# An antibody Fv against a DUF4258 domain-containing protein

The binder covers an arginine-rich helix, the loop leading into it, and the adjoining strands and loops of a DUF4258 domain-containing protein from Campylobacterota. None of these binders has been made or assayed, so every structure and binding effect here is a prediction.

Target sequence: MREAVYIGNIEWRQHALERMLQRGISRNEVKLAIQNGEILERYESDIPFPGALFFHFFTKTIHVVASFDEEEKRIYIITAYIPNNEYFDDDLKTRRRDEN

Starting Fv: VH: EVKLHQSGAELVNPGASVKISCKAPGYNFPLNEYEWVKQRPGHGLEWIGEIDAADGLTNYNEKFKDKATFTADTSSNTAYMQLSSLTSDDSAVYYCAKNDLVYWGQGTTVTVSS VL: DIELTQSPSSMYASLGERVTITCKASQDVSDYLNWFQQKPGKSPKTLIYHATNLMDGVPSRFSGSGSGQDYSLIISSLEFEDMGIYYCLQNDGLRYTFGGGTKLELK

Backbone model:
Amino acid sequence: MREAVYIGNIEWRQHALERMLQRGISRNEVKLAIQNGEILERYESDIPFPGALFFHFFTKTIHVVASFDEEEKRIYIITAYIPNNEYFDDDLKTRRRDEN
Amino acid sequence: EVKLHQSGAELVNPGASVKISCKAPGYNFPLNEYEWVKQRPGHGLEWIGEIDAADGLTNYNEKFKDKATFTADTSSNTAYMQLSSLTSDDSAVYYCAKNDLVYWGQGTTVTVSS
Amino acid sequence: DIELTQSPSSMYASLGERVTITCKASQDVSDYLNWFQQKPGKSPKTLIYHATNLMDGVPSRFSGSGSGQDYSLIISSLEFEDMGIYYCLQNDGLRYTFGGGTKLELK
């Protein structure tokens, strides 16, 4: 799934790129997260394509949500962000549970 | 399937504020972002903006940045839009949506009385 | 902002007729183009996402086509329940935009 083949075939829609710029996240950081990051969650029944949440630390911690078109061997970047404790536990990997 | 549930209709005075809620059922990929849309009778649809509930980052349509304020509460899976300094031009149906405008709420009618 | 121009703005069609509605974008939107239907008093219902993908539960008589700046929604054989207003929207740009809509009425 994270093999070099589909890493080389990444779809970068303009909206996603602009939101990455607002967050200070580079394309290379996103590529590293998909290649080397820990998969925290899998979205096997997502449409149109199954996806995953990736965790990676290099100079900073990022999360990347991406989906994979098996037919076209293409990765779509859904979102990328810097996690914080408002929404994740101290490990920045586990979602804070619904308190209500 | 994602079903979004919005708060009920509002009848409000000019100059007041209103806060519309949008509740999403449970955890859904890729559902961190909430979109907001305005529809006035006969005027089509306008995208107001979005908030990413993952980190609170907003993206406002410039036309609405002094009108709308987005918040989100991940623990209750609820997003909010506050509209301020209401005028008759703000009377509309407001929709929340997810997955980049694929799933839509039922709409909230706001009527600004005179 | 990316401007979307729908044609026609309204039309009459007979049951069983093939209907084509077009949406032209002011720039290439790379298939990030959705179609939705709205009936009076109801919320939008997405029919097609990413130019050609049919949403679950949408009848197979609906299809999407096109690329780049030029997209179409096709109803292969019109049914009574298909009356309403059809919109395109693009979600490629930083700010999402909508077409002006096409009102489809029974002849």

H: and L: mark heavy- and light-chain residues, numbered sequentially along each chain; unprefixed residues are the target's. Initially, CDR-H2 lies against the helix at Arg19 and Arg23, CDR-L3 follows Arg13 to His15, and CDR-H1 reaches Tyr43.

## The heavy-chain loops

The first candidate is H:Pro30Gly/H:Asp55Trp. The proline grazes Asp46, and the aspartate forms a salt bridge with Arg23. The pair is predicted to be severely damaging. No reliable pose emerges, so new contacts are unknown. Losing the charge pair or loosening CDR-H1 with glycine could each contribute.

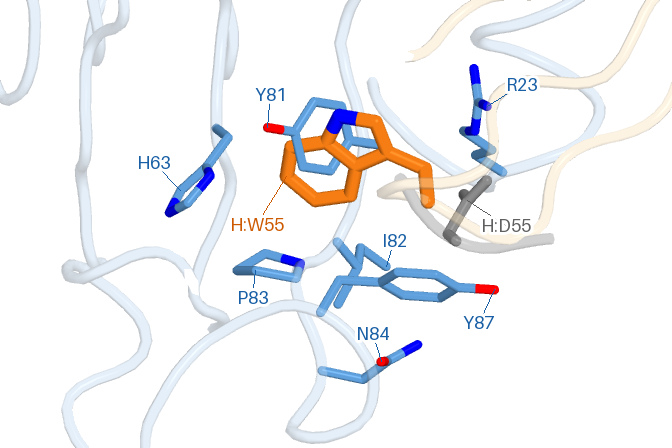
H:Asp55Trp laid onto the earlier pose near Arg23, Tyr81 and Asn84, with the old side chain gray, the new one orange and target residues blue. Each close-up shows one of several predicted models, with close polar atoms joined by dashes; only those that persist from model to model count as bonds in the text.

In H:Phe29Tyr/H:Ala53His, the phenylalanine being replaced rests on Tyr43, while the alanine just reaches Tyr87. The substitutions are predicted to be tolerated, and the starting Fv remains the running best. H:Tyr29 and H:His53 only brush those same partners, apparently adding little.

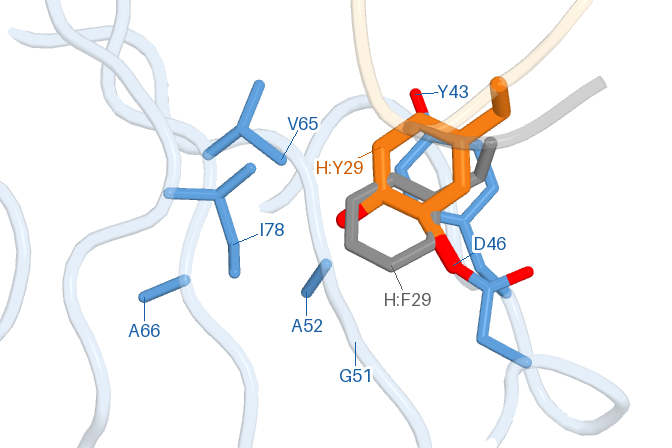
H:Phe29Tyr near Tyr43, Asp46 and Val65.

H:Phe29Tyr/H:Asn99Lys replaces the same ring on Tyr43, along with a CDR-H3 asparagine that has no lasting contact. The predicted effect is positive, making this the running best. H:Tyr29 packs against Tyr43 and Asp46 and hydrogen-bonds to the latter. H:Lys99 forms a salt bridge with Asp46, lies against Ile47 and hydrogen-bonds to its backbone. Since the tyrosine brought no gain in the previous pairing, the lysine is the likelier contributor, though it is not tried alone.

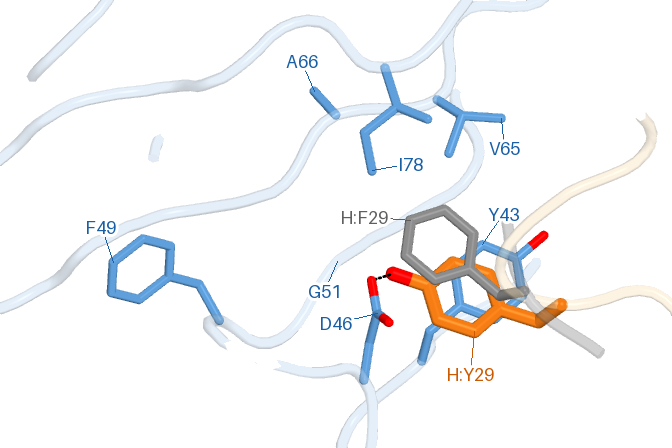
H:Phe29Tyr beside Tyr43, Asp46 and Phe49.

H:Asn28Gln/H:Asn59Gln lengthens two amides, the first lightly touching Glu41 and Arg95, the second His15 and Arg19. The predicted effect is neutral, and neither is kept. H:Gln28 skims Arg95 and H:Gln59 hydrogen-bonds to Gln22, while the backbone hydrogen bonds from H:Leu57 and H:Thr58 to Arg19 disappear. Gain and loss may cancel.

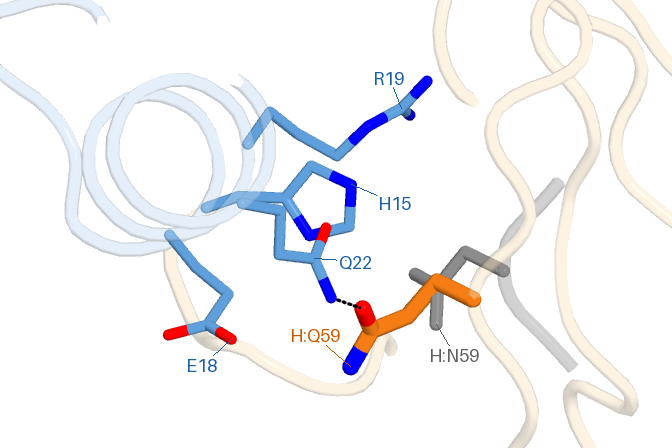
H:Asn59Gln near His15, Arg19 and Gln22.

Next, H:Pro30Asn/H:Gly56Pro changes a proline that now grazes Val65 and a glycine with no consistent partner. This candidate is predicted to be damaging and is dropped. H:Asn30 packs against Tyr43 and Val65, and H:Pro56 brushes Tyr87. Hydrogen bonds appear elsewhere, but the H:Glu33 salt bridge to Arg19 breaks. Proline cannot adopt many of glycine's backbone angles, so it may distort CDR-H2.

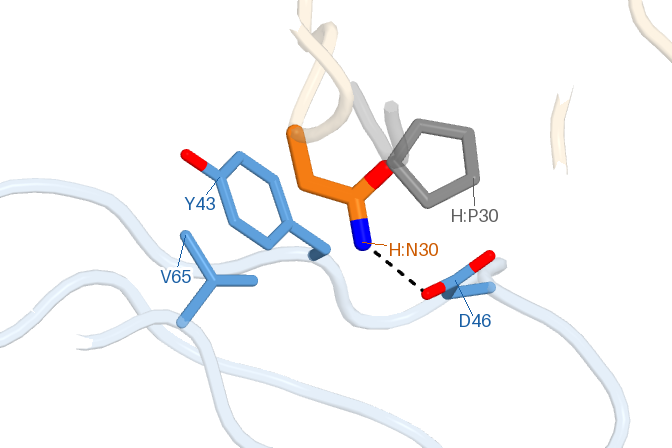
H:Pro30Asn beside Tyr43, Asp46 and Val65.

## CDR-L3 and the neighbouring heavy-chain contacts

H:Pro30Arg/L:Asp92Thr alters that proline and an aspartate that lies against Gln14, hydrogen-bonds to its backbone and shares a main-chain hydrogen bond with His15. The predicted effect is negative. H:Arg30 gains Tyr43 packing and an Asp46 salt bridge, but L:Thr92 keeps only the His15 bond. The new charge pair seemingly cannot offset losses at Gln14 and elsewhere.

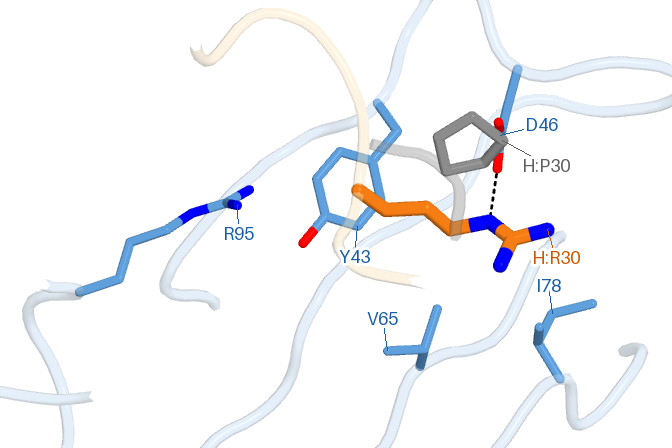
H:Pro30Arg near Tyr43, Asp46 and Arg95.

With L:Gly93His/L:Tyr96Arg, the outgoing glycine has a backbone hydrogen bond to His15, and the tyrosine packs against His15 while hydrogen-bonding to it and Arg13. The pair is predicted to be tolerated, leaving the running best in place. L:His93 settles on Gln14, and L:Arg96 retains the His15 packing but brings a positive charge close to Arg13. The tyrosine's hydrogen bonds may be dispensable, although a new salt bridge from H:Asp52 to Arg19 could be compensating.

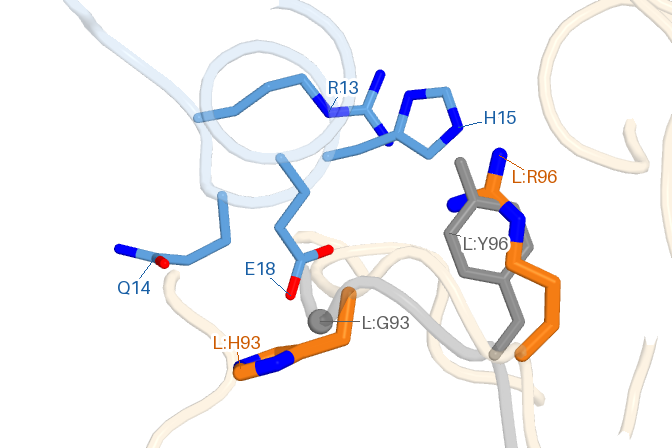
L:Tyr96Arg and L:Gly93His near Arg13, Gln14 and His15.

H:Lys99Gly/L:Gly93Thr replaces the lysine engaging Asp46 and Ile47, plus the glycine bonded to His15. The predicted effect is strongly negative. H:Gly99 holds no contact, and L:Thr93 merely skims Gln14. Position L:93 accepted histidine in the previous pair, which suggests the missing lysine is the larger cost.

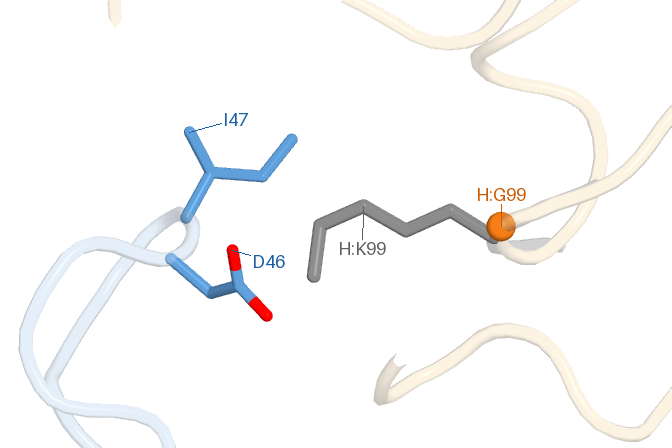
H:Lys99Gly beside Asp46 and Ile47.

In H:Asp52Tyr/H:Tyr103Ala, the original aspartate packs and forms a salt bridge with Arg23, while the original tyrosine hardly reaches Ile47. This combination is predicted to be highly damaging. H:Tyr52 lies against Arg19 and Thr79, H:Ala103 has no steady partner, and H:Glu33 loses its Arg19 salt bridge. A bulky neutral ring probably disrupts the acidic cluster facing the helix, though the alanine may also cost something.

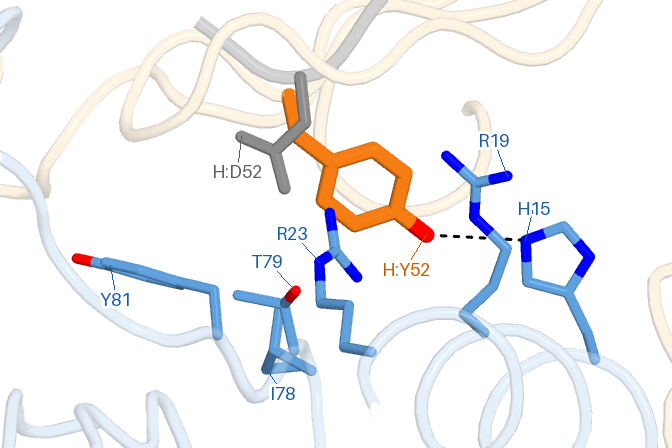
H:Asp52Tyr among Arg19, Arg23 and Thr79.

H:Pro30Asn/L:Asp92Tyr revisits the proline near Val65 and the aspartate against Gln14 and His15. It is predicted to be advantageous and becomes the running best. H:Asn30 packs against Tyr43 and hydrogen-bonds to Asp46. L:Tyr92 keeps the main-chain bond to His15 and covers both Arg13 and Gln14, whose long side chains offer a plausible resting place for a ring. Since H:Asn30 also appeared in a losing pair, its value may depend on the accompanying substitution.

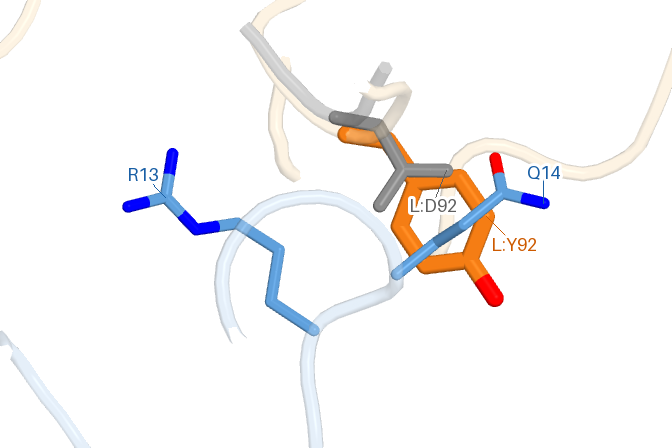
L:Asp92Tyr beside Arg13 and Gln14.

## The helix face and the CDR-H1 edge

H:Tyr29Phe/H:Leu57Asp changes a tyrosine now resting on Leu53 and Arg95, and a leucine that spans Arg19, Gln22 and Arg23 with a backbone hydrogen bond to Arg19. A large negative effect is predicted. H:Phe29 has no stable contact. H:Asp57 forms salt bridges with both arginines but gives up the Arg19 and Gln22 packing and the backbone bond. With several acids already nearby, nonpolar cover for the arginine stems may be worth more than another charge.

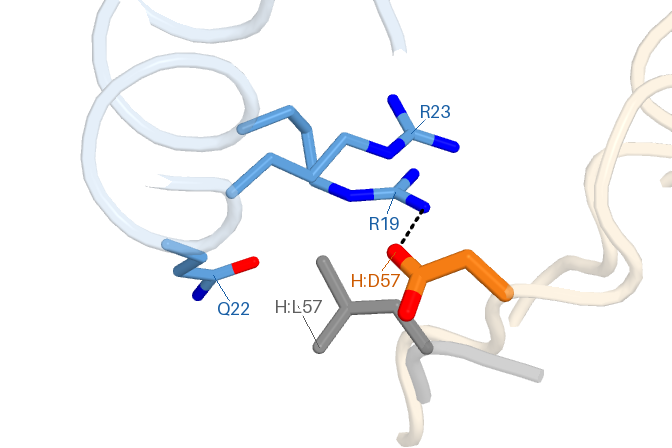
H:Leu57Asp facing Arg19, Gln22 and Arg23.

H:Asn30Phe/L:Tyr92Val exchanges the asparagine at Tyr43 and Asp46, and the ring over Arg13 and Gln14. The candidate is predicted to be very damaging. H:Phe30 packs against Tyr43, Asp46 and Val65 but cannot supply the hydrogen bond. L:Val92 retains only the His15 bond, as threonine did, hinting that short, branched side chains suit this site poorly.

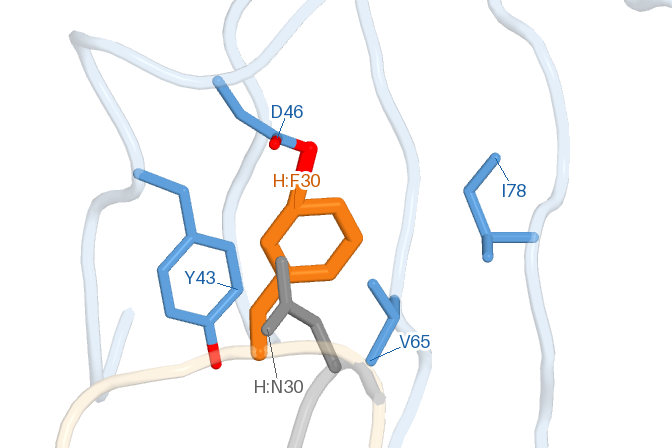
H:Asn30Phe near Tyr43, Asp46 and Val65.

## The light-chain loops and the rim

In L:Asn91Ser/L:Tyr96Phe, the asparagine has a backbone hydrogen bond to Arg13, and the tyrosine hydrogen-bonds to Arg13 and His15 while packing against the latter. The predicted effect is positive, and both pass into the running best. L:Ser91 preserves the backbone bond, L:Phe96 keeps only the packing, and L:His50 now meets Pro48. With hydrogen bonds lost overall, the contacts do not readily explain the gain.

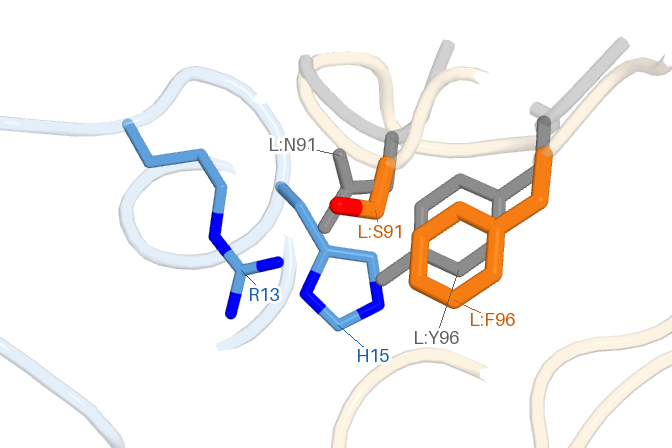
L:Tyr96Phe and L:Asn91Ser beside Arg13 and His15.

H:Tyr29Phe/L:Gly93Ala involves two marginal contacts: the tyrosine now skims Tyr43 and Arg95, and the glycine Gln14 and His15. The pair is predicted to be damaging and is discarded. L:Ala93 makes the same light contacts, while H:Phe29 has no steady ones. H:Asn30 leaves Tyr43, and H:Lys99 loses its hydrogen bond to Ile47. The tyrosine may help position these residues, though an effect of the alanine cannot be excluded.

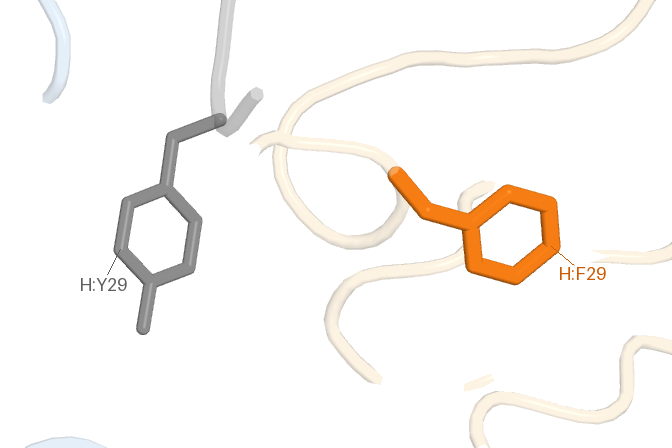
H:Tyr29Phe with the old binder laid onto the new pose, and no target residue close enough to draw.

H:Asn28Arg/L:Gln27Asn swaps residues that just reach Tyr43 and Gln14, respectively. Both together are predicted to be tolerated, without displacing the running best. H:Arg28 brushes Tyr43 and Ser45, and L:Asn27 makes no lasting contact. These positions seem too peripheral to matter much.

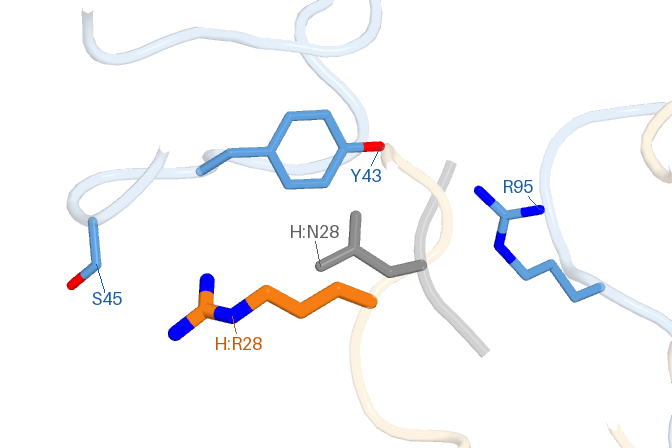
H:Asn28Arg near Tyr43, Ser45 and Arg95.

## The whole interface

The best design overall carries H:Phe29Tyr/H:Pro30Asn/H:Asn99Lys/L:Asn91Ser/L:Asp92Tyr/L:Tyr96Phe. It is predicted to be far better than the start, with a confidently modelled interface.

Final Fv: VH: EVKLHQSGAELVNPGASVKISCKAPGYNYNLNEYEWVKQRPGHGLEWIGEIDAADGLTNYNEKFKDKATFTADTSSNTAYMQLSSLTSDDSAVYYCAKKDLVYWGQGTTVTVSS VL: DIELTQSPSSMYASLGERVTITCKASQDVSDYLNWFQQKPGKSPKTLIYHATNLMDGVPSRFSGSGSGQDYSLIISSLEFEDMGIYYCLQSYGLRFTFGGGTKLELK

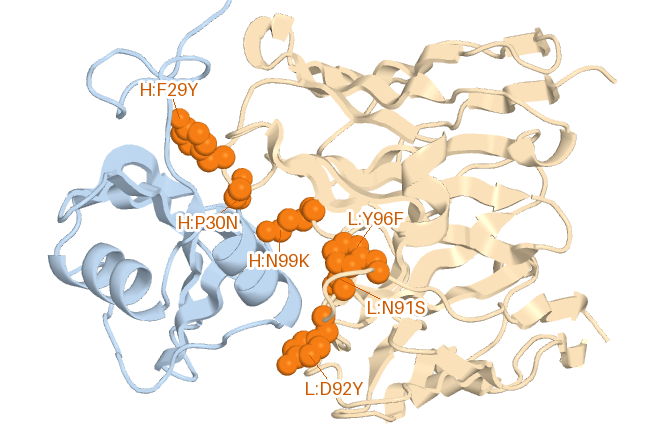
The final complex, with the target pale blue, the binder pale orange and side chains that differ from the start as orange spheres.

Against the helix, the predictions favor acids at H:33 and H:50 for Arg19 and at H:52 and H:55 for Arg23, with leucine at H:57 lying across both arginines. Around Asp46, they favor lysine at H:99 and asparagine at H:30, with tyrosine at H:29 in a possible supporting role. Along Arg13 to His15, they favor keeping the H:Asp100 salt bridge and the backbone bonds from L:91 and L:92, with serine at L:91 and aromatic rings at L:92 and L:96.

Because the substitutions come in pairs, individual preferences remain inferences. The predictions argue against bulky aromatics replacing the CDR-H2 aspartates, proline at H:56, an acid at H:57, removal of the H:99 lysine, and short, branched residues at L:92. They also caution against chasing salt bridges at the expense of existing packing.